# Mutating a nanobody against a Halomonadaceae amidohydrolase-related protein

The target was an amidohydrolase-related domain-containing protein from Halomonadaceae.

Target sequence: MSKIVDAHAHVFTHQCQFANNPRHCPSYEAPLTTYLDLLDRWGIAHGVLVQPSFLGTHNDYLMECLRRHPKRLRGVAVLDPRVDDDELDEMETLGIQGSRLNWIGRTVDALQASQWRDLFCRLESRRWHVEIQAEGNTLLSILDLLAQWELDLVIDHFGRPKDNAWRDPVIDRLCEGKESQRYWVKCSAPYRSQGDGLSDVSKRLLESLGPHRLMWGSDWPWTEHEHLYSYEKALHDIGQWIPESELEQVTSETARRFYGFDG

Starting nanobody, numbered sequentially along the chain: QVQLQESGGGLVQPGGSLRLSCAASGRDFTIAIASWFRQAPGKEREFVAVAIGPGVFAFYADSVQGRFTVSRDDAKNTVYLQMNSLKPEDTAVYYCAIVVKDSGGEFYDYWGQGTQVTVSA

Backbone model:
Amino acid sequence: MSKIVDAHAHVFTHQCQFANNPRHCPSYEAPLTTYLDLLDRWGIAHGVLVQPSFLGTHNDYLMECLRRHPKRLRGVAVLDPRVDDDELDEMETLGIQGSRLNWIGRTVDALQASQWRDLFCRLESRRWHVEIQAEGNTLLSILDLLAQWELDLVIDHFGRPKDNAWRDPVIDRLCEGKESQRYWVKCSAPYRSQGDGLSDVSKRLLESLGPHRLMWGSDWPWTEHEHLYSYEKALHDIGQWIPESELEQVTSETARRFYGFDG
Amino acid sequence: QVQLQESGGGLVQPGGSLRLSCAASGRDFTIAIASWFRQAPGKEREFVAVAIGPGVFAFYADSVQGRFTVSRDDAKNTVYLQMNSLKPEDTAVYYCAIVVKDSGGEFYDYWGQGTQVTVSA
Repeated sequence: MSKIVDAHAHVFTHQCQFANNPRHCPSYEAPLTTYLDLLDRWGIAHGVLVQPSFLGTHNDYLMECLRRHPKRLRGVAVLDPRVDDDELDEMETLGIQGSRLNWIGRTVDALQASQWRDLFCRLESRRWHVEIQAEGNTLLSILDLLAQWELDLVIDHFGRPKDNAWRDPVIDRLCEGKESQRYWVKCSAPYRSQGDGLSDVSKRLLESLGPHRLMWGSDWPWTEHEHLYSYEKALHDIGQWIPESELEQVTSETARRFYGFDG
Repeated sequence: QVQLQESGGGLVQPGGSLRLSCAASGRDFTIAIASWFRQAPGKEREFVAVAIGPGVFAFYADSVQGRFTVSRDDAKNTVYLQMNSLKPEDTAVYYCAIVVKDSGGEFYDYWGQGTQVTVSA
């Protein structure tokens, strides 16, 4: 296998417990065995499994997958803010060192509750990162809130820009903000952004943050966009966004270091 | 419709070199991804190399890193695998696997018929 890392994918089966009232609930399965076959097809050494939003805080399948493949896989959970430390300890043992905030169409006010602030303190103490799926002013507000803690922040899907690379306030914040040294960006899922020219977004991010802050992900299985995307297209797209001289860093070394695949 | 023609296999002594070619013919496409696989008798097919992006940069299996090099000539729609310092364990049927992008932006995965490489003392 090569040193490539797919830093963002989802797995689920019909046996998983689903969240109440998800924004979207797929009618199909995306089991671990199918994902591993995809990695093998392309010689990809490692994957980072991110808990899908429609499974909520029921991380059981994610944890099962990590138990089965502890050298090949790492995970990012979705946490209830009242999660106990014993559960966090177990997750950490399995290779989970991050929590994802799914804040599309939600207000930042919920994150100001004392139980969330307590969770962020606990994540900070553990040196867990926070991965953020949000866009626009919501993402900016979350970045302002999380500046209160010393947390590494992972920004999903280029920050889901809504405008071109030079006019988008999120891209400005990622590149020019005083907290930019805490940011990593997942170069993934172009269909979740409205802006043209993700090549220009990636160029700006590379010049500002450097390639050691960018990592590739497939976003498999492309929920709500399955007919628009493919694993082949994800591999093609990263080669279009990132100059050849930076491809090894963005498709391998950044994620290997960040998720601890190097040992 | 795209067709792949592989060539350049054969019998070689340990330490020798071979260059495999995979020529894609057809209309109105570009090569988006180029990869090589191999299958030894009685074993599962295994990854050798993949090239992504418009350049010639490629990722290699650990077993061939430093010995094998992928290259491509987009004007001829041809992908190459240069194999140096060959070892008996490199004996296999080698397959090219090419993803093309057609003029409508659709992606298609094509596999060559395979070419035998034999490294014998």

All structures here were generated by a model, and the effects on binding were predicted from them rather than measured.

## CDR2 and the base of CDR3

The first variant combined F57K, F59N and D109W, and predicted affinity fell far below that of the starting design. In CDR2, F57 had rested against target E244 and E248, and F59 against target I4 and E248. In CDR3, D109 had formed a salt bridge with target R41. The variant could not be placed reliably on the target. Losing two aromatic contacts and a charge pair could explain that, though the costs cannot be separated.

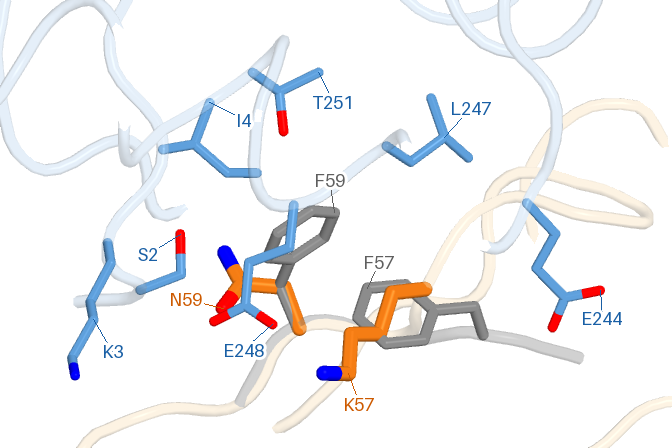
F59N and F57K, laid onto the earlier pose near target I4, E244 and E248, with old side chains gray, new ones orange and target residues blue. Dashes in these pictures mark polar contacts in a single prediction; some don't hold up in repeat predictions, and the text doesn't count them.

With A32S, I52L and G53P, the modelled interaction got weaker. S32 hydrogen bonded to target H236, which alanine had simply leaned on. L52 and P53 made firmer contact than their predecessors, with target L235 and H236 respectively, and binder P54 settled against target G239. However, the backbone of binder V56 lost its hydrogen bond to target E244, so the added contacts may have come at the expense of the loop's fit. The starting design remained the running best.

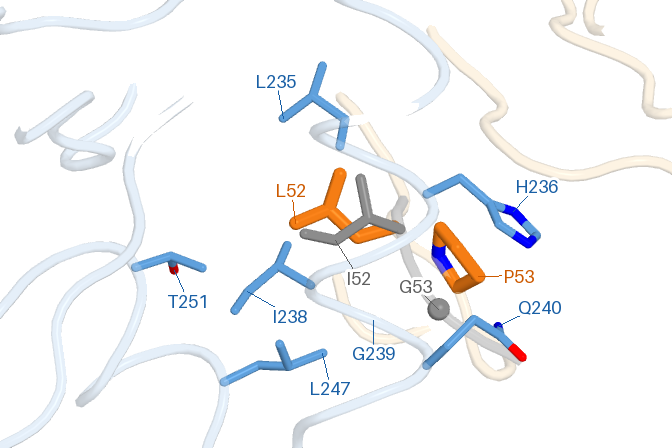
I52L and G53P beside target L235, H236, G239 and L247.

P54S with D109E increased predicted affinity, and this variant became the running best. P54 had only grazed target G239 and Q240, whereas S54 hydrogen bonded to target E244 through both backbone and side chain. Proline has no backbone NH to offer a carboxylate, so replacing it plausibly helped, even though binder V56 and F57 lost their backbone bonds to that glutamate. E109 kept the salt bridge to target R41 and stayed near the like charge of target E232; its extra reach may also have contributed.

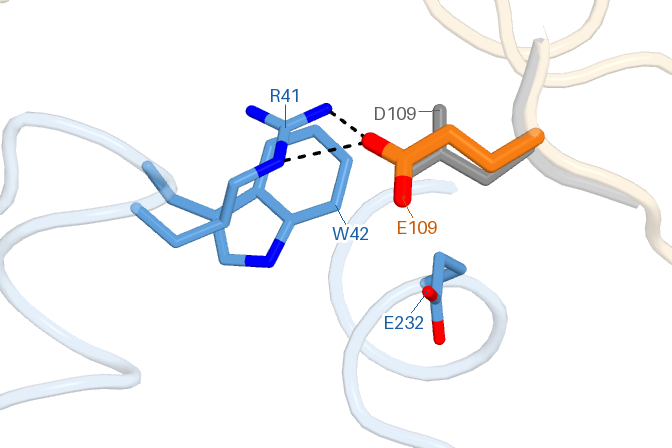
D109E with target R41, W42 and E232.

Adding D28T, I33L and S54G strengthened the modelled interaction again, and all three were carried forward. In CDR1, I33 had touched target W42 and E232 in the running best, and L33 reached target L235 as well. Leucine branches farther from the backbone, which may suit this largely hydrophobic patch. G54 kept a backbone bond to target E244, and binder V56 and F57 regained theirs. Position 28 had no consistent contact before or after. The contacts point to positions 33 and 54, but neither was tested alone.

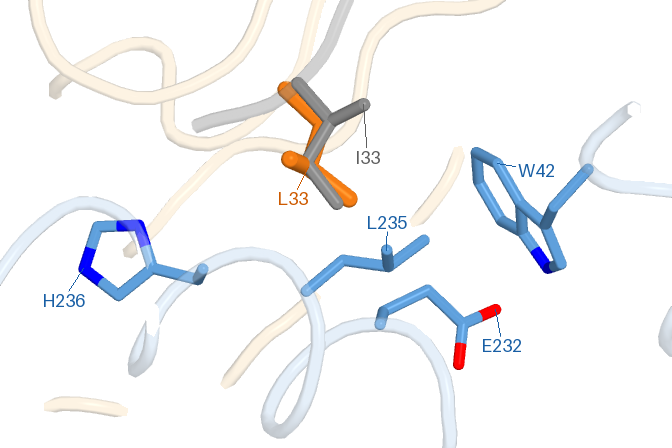
I33L among target W42, E232, L235 and H236.

## Around target W42 and H236

V50L together with F107D made the nanobody far less likely to bind, by the model. V50 had sat against target W42, and the CDR3 residue F107 against target K233 and H236. No dependable binding orientation emerged for the variant. A phenyl ring can cover a histidine and the aliphatic stem of a lysine, which a short, charged aspartate does poorly, even beside a positive residue. Crowding by the larger L50 was also possible.

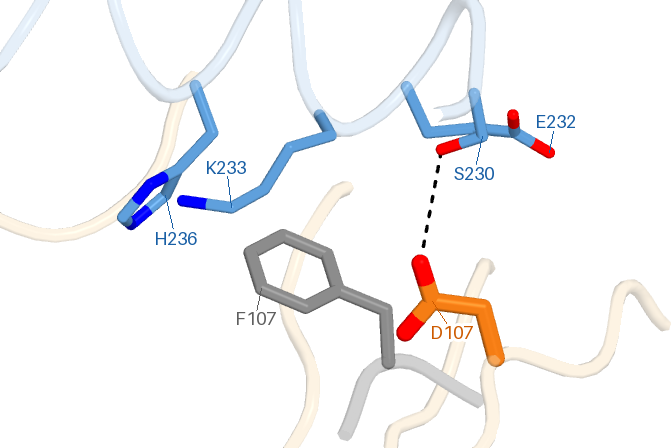
F107D near target S230, E232, K233 and H236.

The next variant carried S35Y, V50G and I52L, and its predicted affinity decreased. Y35 pressed against target W42, which serine had hardly reached, but G50 gave up valine's contact with that tryptophan, and binder L33 lost it too. Position 52 switched from target L247 to L235, and binder V56 lost its backbone bond to target E244. The tyrosine apparently did not make up for these changes. The earlier I52L variant had lost the same bond, suggesting that leucine here shifts CDR2.

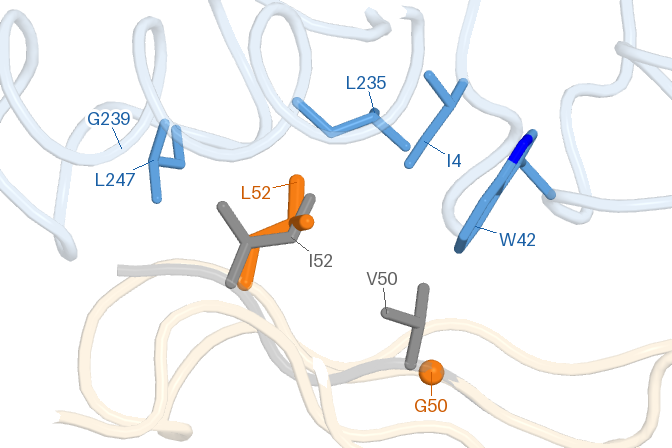
I52L and V50G with target I4, W42, L235 and L247.

S35E, G105L and F107S weakened the modelled interaction greatly. Beforehand, S35 had just brushed target W42, G105 had made no lasting contact, and F107 had covered target K233 and H236. The model could not settle on a complex afterwards. Removing the F107 ring was again a likely cost, as was placing a glutamate beside a nonpolar tryptophan.

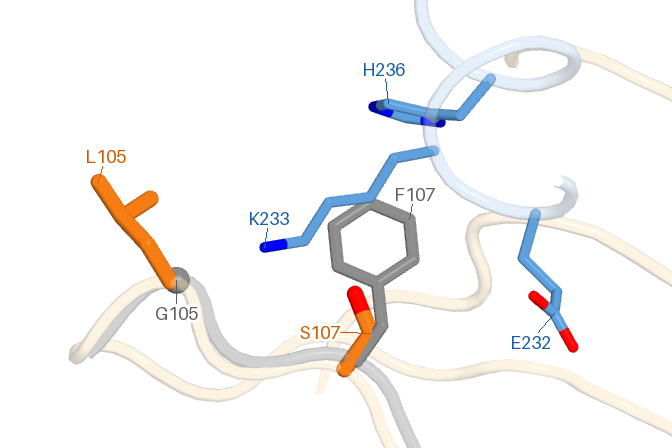
F107S and G105L, laid onto the earlier pose beside target E232, K233 and H236.

Combining G54K, F107H and E109W also brought a steep drop in predicted affinity. The old residues had supplied a backbone bond to target E244, ring contacts with target K233 and H236, and a salt bridge to target R41. The variant's placement was too uncertain to read new contacts. Histidine is aromatic, but smaller and more polar than phenylalanine. Each of these F107 replacements came with a large loss, which suggests a need for a hydrophobic ring, although other mutations always accompanied them.

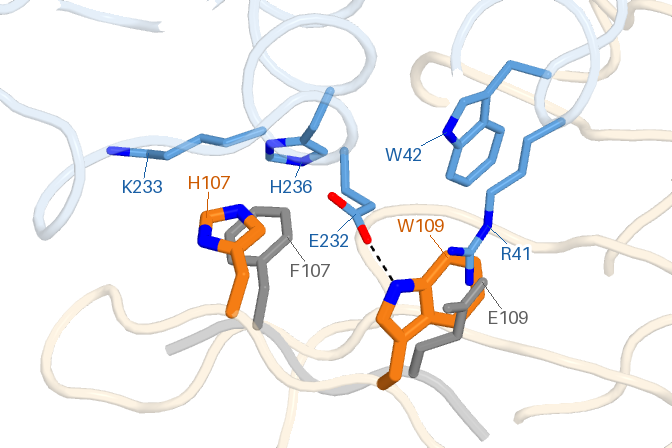
E109W and F107H near target R41, E232, K233 and H236.

After L33D, G54H and K101L, the model rated binding much less likely. L33 had nestled among target W42, E232 and L235, G54 had bonded to target E244, and K101 had skimmed target H236. With no reliable structure for the variant, the cause is an inference, but L33D is the natural suspect: it would put a negative charge against hydrophobic side chains and next to a glutamate. The running best was unchanged.

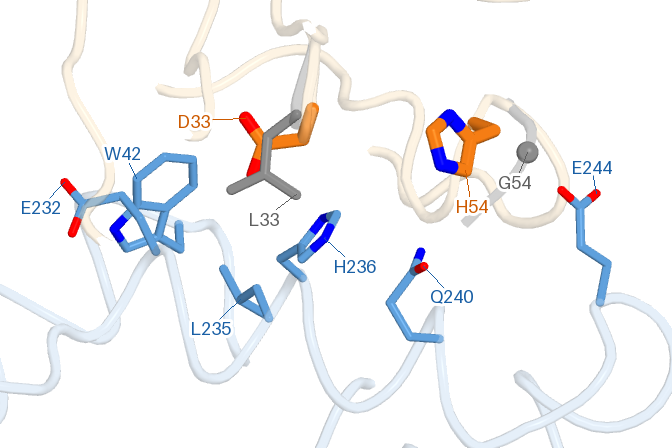
L33D and G54H, laid onto the earlier pose with target W42, E232, L235 and E244.

## The CDR2 turn at target E244

G54S, V56S and G104R left predicted affinity about where it was, and were not kept. Both serines retained the backbone bonds to target E244 and added side-chain bonds, while binder F57 lost its backbone bond to the same residue. Position 104 found no stable partner as glycine or arginine. The gains and losses around the carboxylate may simply have cancelled.

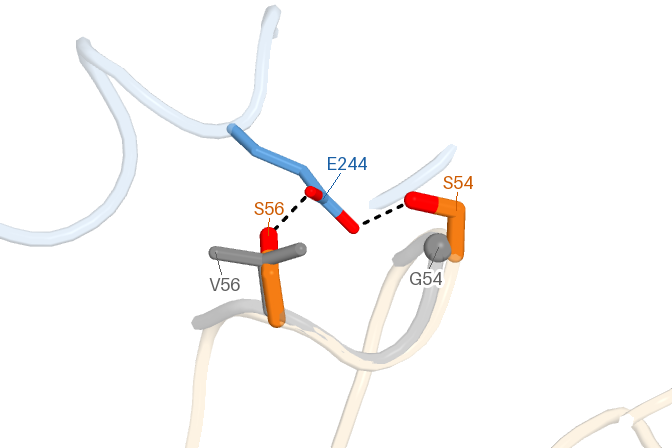
V56S and G54S beside target E244.

The pair G54P and Y108S weakened the modelled interaction. P54 lost glycine's backbone bond to target E244 and only glanced off target Q240. Binder G55 also lost its bond to that glutamate, and binder F57 replaced V56 in resting against it. Position 108 had no steady contact either way, so the likelier cause was proline's rigid ring and missing NH, consistent with the earlier gain when it was removed.

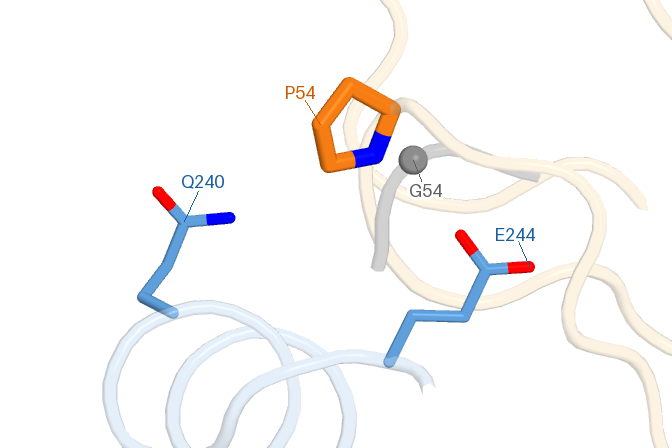
G54P with target Q240 and E244.

G54S and V56S, this time with A58G, increased predicted affinity and gave a new running best. S56 bonded to target E244 through backbone and hydroxyl, while S54 no longer held a steady contact. Binder I52 gained contact with target L235, and binder F59 with target I44 and L235. In exchange, binder G55 lost its bond to target E244, and binder V99 eased away from target E232.

Position 58 had no consistent target contact as alanine or glycine. Still, the same serines had brought no gain alongside G104R, which suggests that A58G acted indirectly, perhaps by letting CDR2 settle onto the hydrophobic surface. That reading assumes G104R was itself neutral.

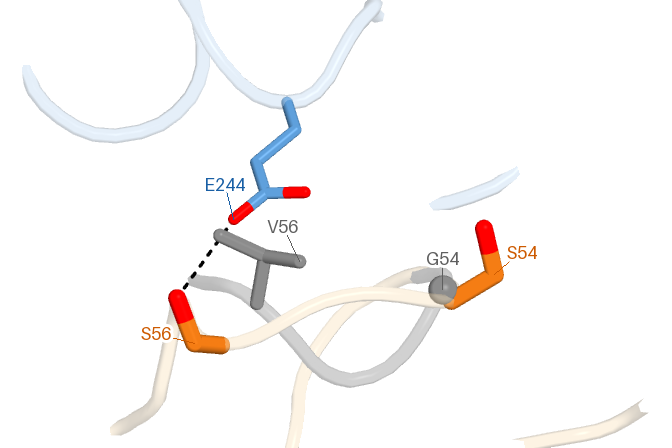
V56S and G54S near target E244.

## Around target E232 and L235

A32T, L33W and V99Y sharply decreased predicted affinity. A32 had lain against target H236 and made a backbone hydrogen bond to it, L33 had contacted target W42, E232 and L235, and V99 had scarcely reached target E232. The model found no convincing arrangement for the variant. All three mutations added bulk in one neighbourhood, so overcrowding is a reasonable explanation.

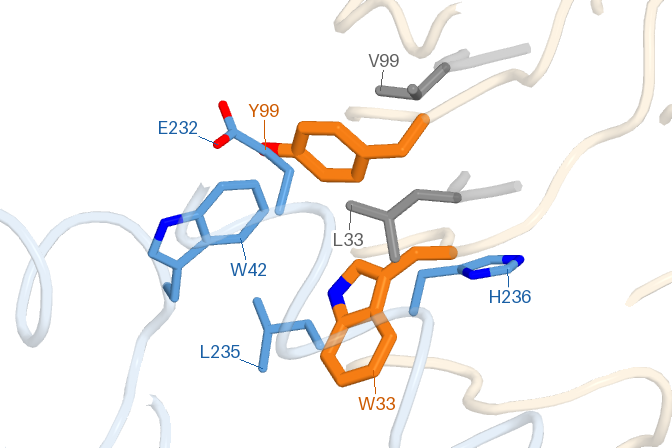
L33W and V99Y among target W42, E232, L235 and H236.

With G53S, F59D and V99R, the modelled interaction became far weaker. G53 and V99 had made only marginal contacts, with target G239 and E232, but F59 had been seated among target I4, I44, L235 and T251. The new complex was too uncertain to interpret. An aspartate would fill less of that mostly nonpolar site and be costly to strip of water. The earlier variant containing F59N fits this picture, though neither isolated the position.

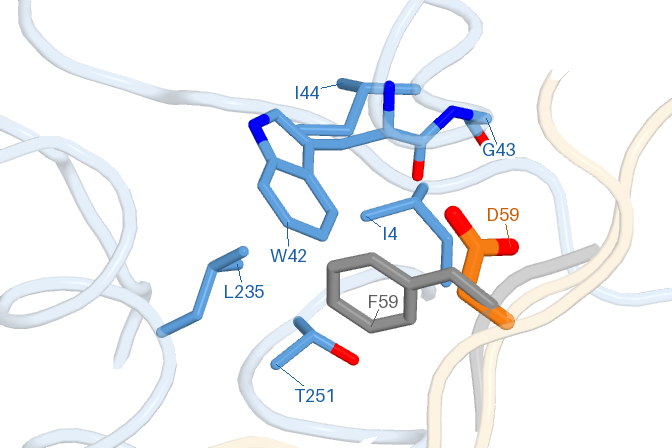
F59D, laid onto the earlier pose near target I4, I44, L235 and T251.

L33F plus G55S produced a large decrease in predicted affinity. Like leucine, F33 touched target W42, E232 and L235. S55 made backbone and side-chain bonds to target E244, which glycine had hardly reached, while binder I52 lost contact with target L247. These contacts do not explain so large a drop. Strain from the bigger ring, or from replacing a glycine in the turn, is possible.

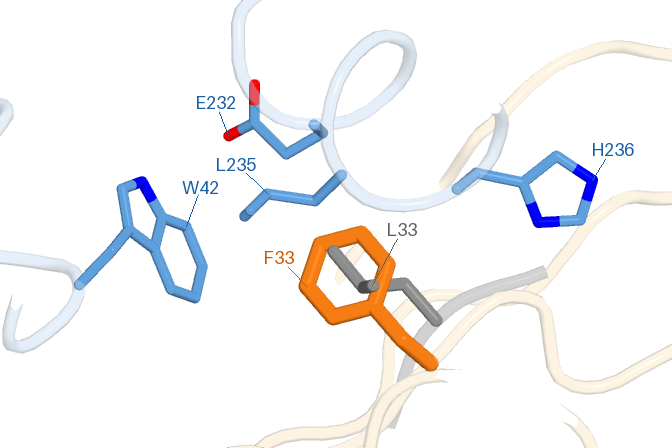
L33F beside target W42, E232, L235 and H236.

## The whole interface

The overall best design came from the G54S, V56S and A58G variant. Relative to the start it carried D28T, I33L, P54S, V56S, A58G and D109E. Its predicted affinity was far higher, and its interface was modelled with confidence.

Final sequence: QVQLQESGGGLVQPGGSLRLSCAASGRTFTIALASWFRQAPGKEREFVAVAIGSGSFGFYADSVQGRFTVSRDDAKNTVYLQMNSLKPEDTAVYYCAIVVKDSGGEFYEYWGQGTQVTVSA

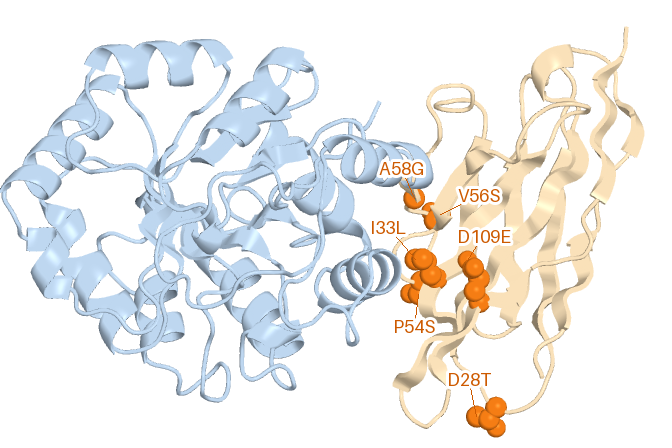
The final complex, with the target pale blue, the binder pale orange and side chains that differ from the start as orange spheres.

The predictions favor a binder that covers target W42, L235 and L247 with medium-sized aliphatic side chains, here L33, V50 and I52. Around these they favor hydrophobic rings: F59 among target I4, I44, L235 and T251, F57 against target L247 and E248, and F107 against target K233 and H236. Framework F37 and F47 also contacted the patch around target R41, but were never varied.

At target E244, the predictions favor a flexible CDR2 with glycines at 55 and 58, offering backbone hydrogen bonds from 56 and 57 and a serine hydroxyl at 56. An acidic residue at binder position 109 is a less certain preference, since the final model no longer showed its salt bridge to target R41.

They argue against polar or charged replacements for the binder's rings at 57, 59 and 107, an acidic or aromatic residue at 33, leucine at 52 and proline at 54. All of these preferences were inferred from combined mutations, and extra hydrogen bonds alone did not reliably raise predicted affinity.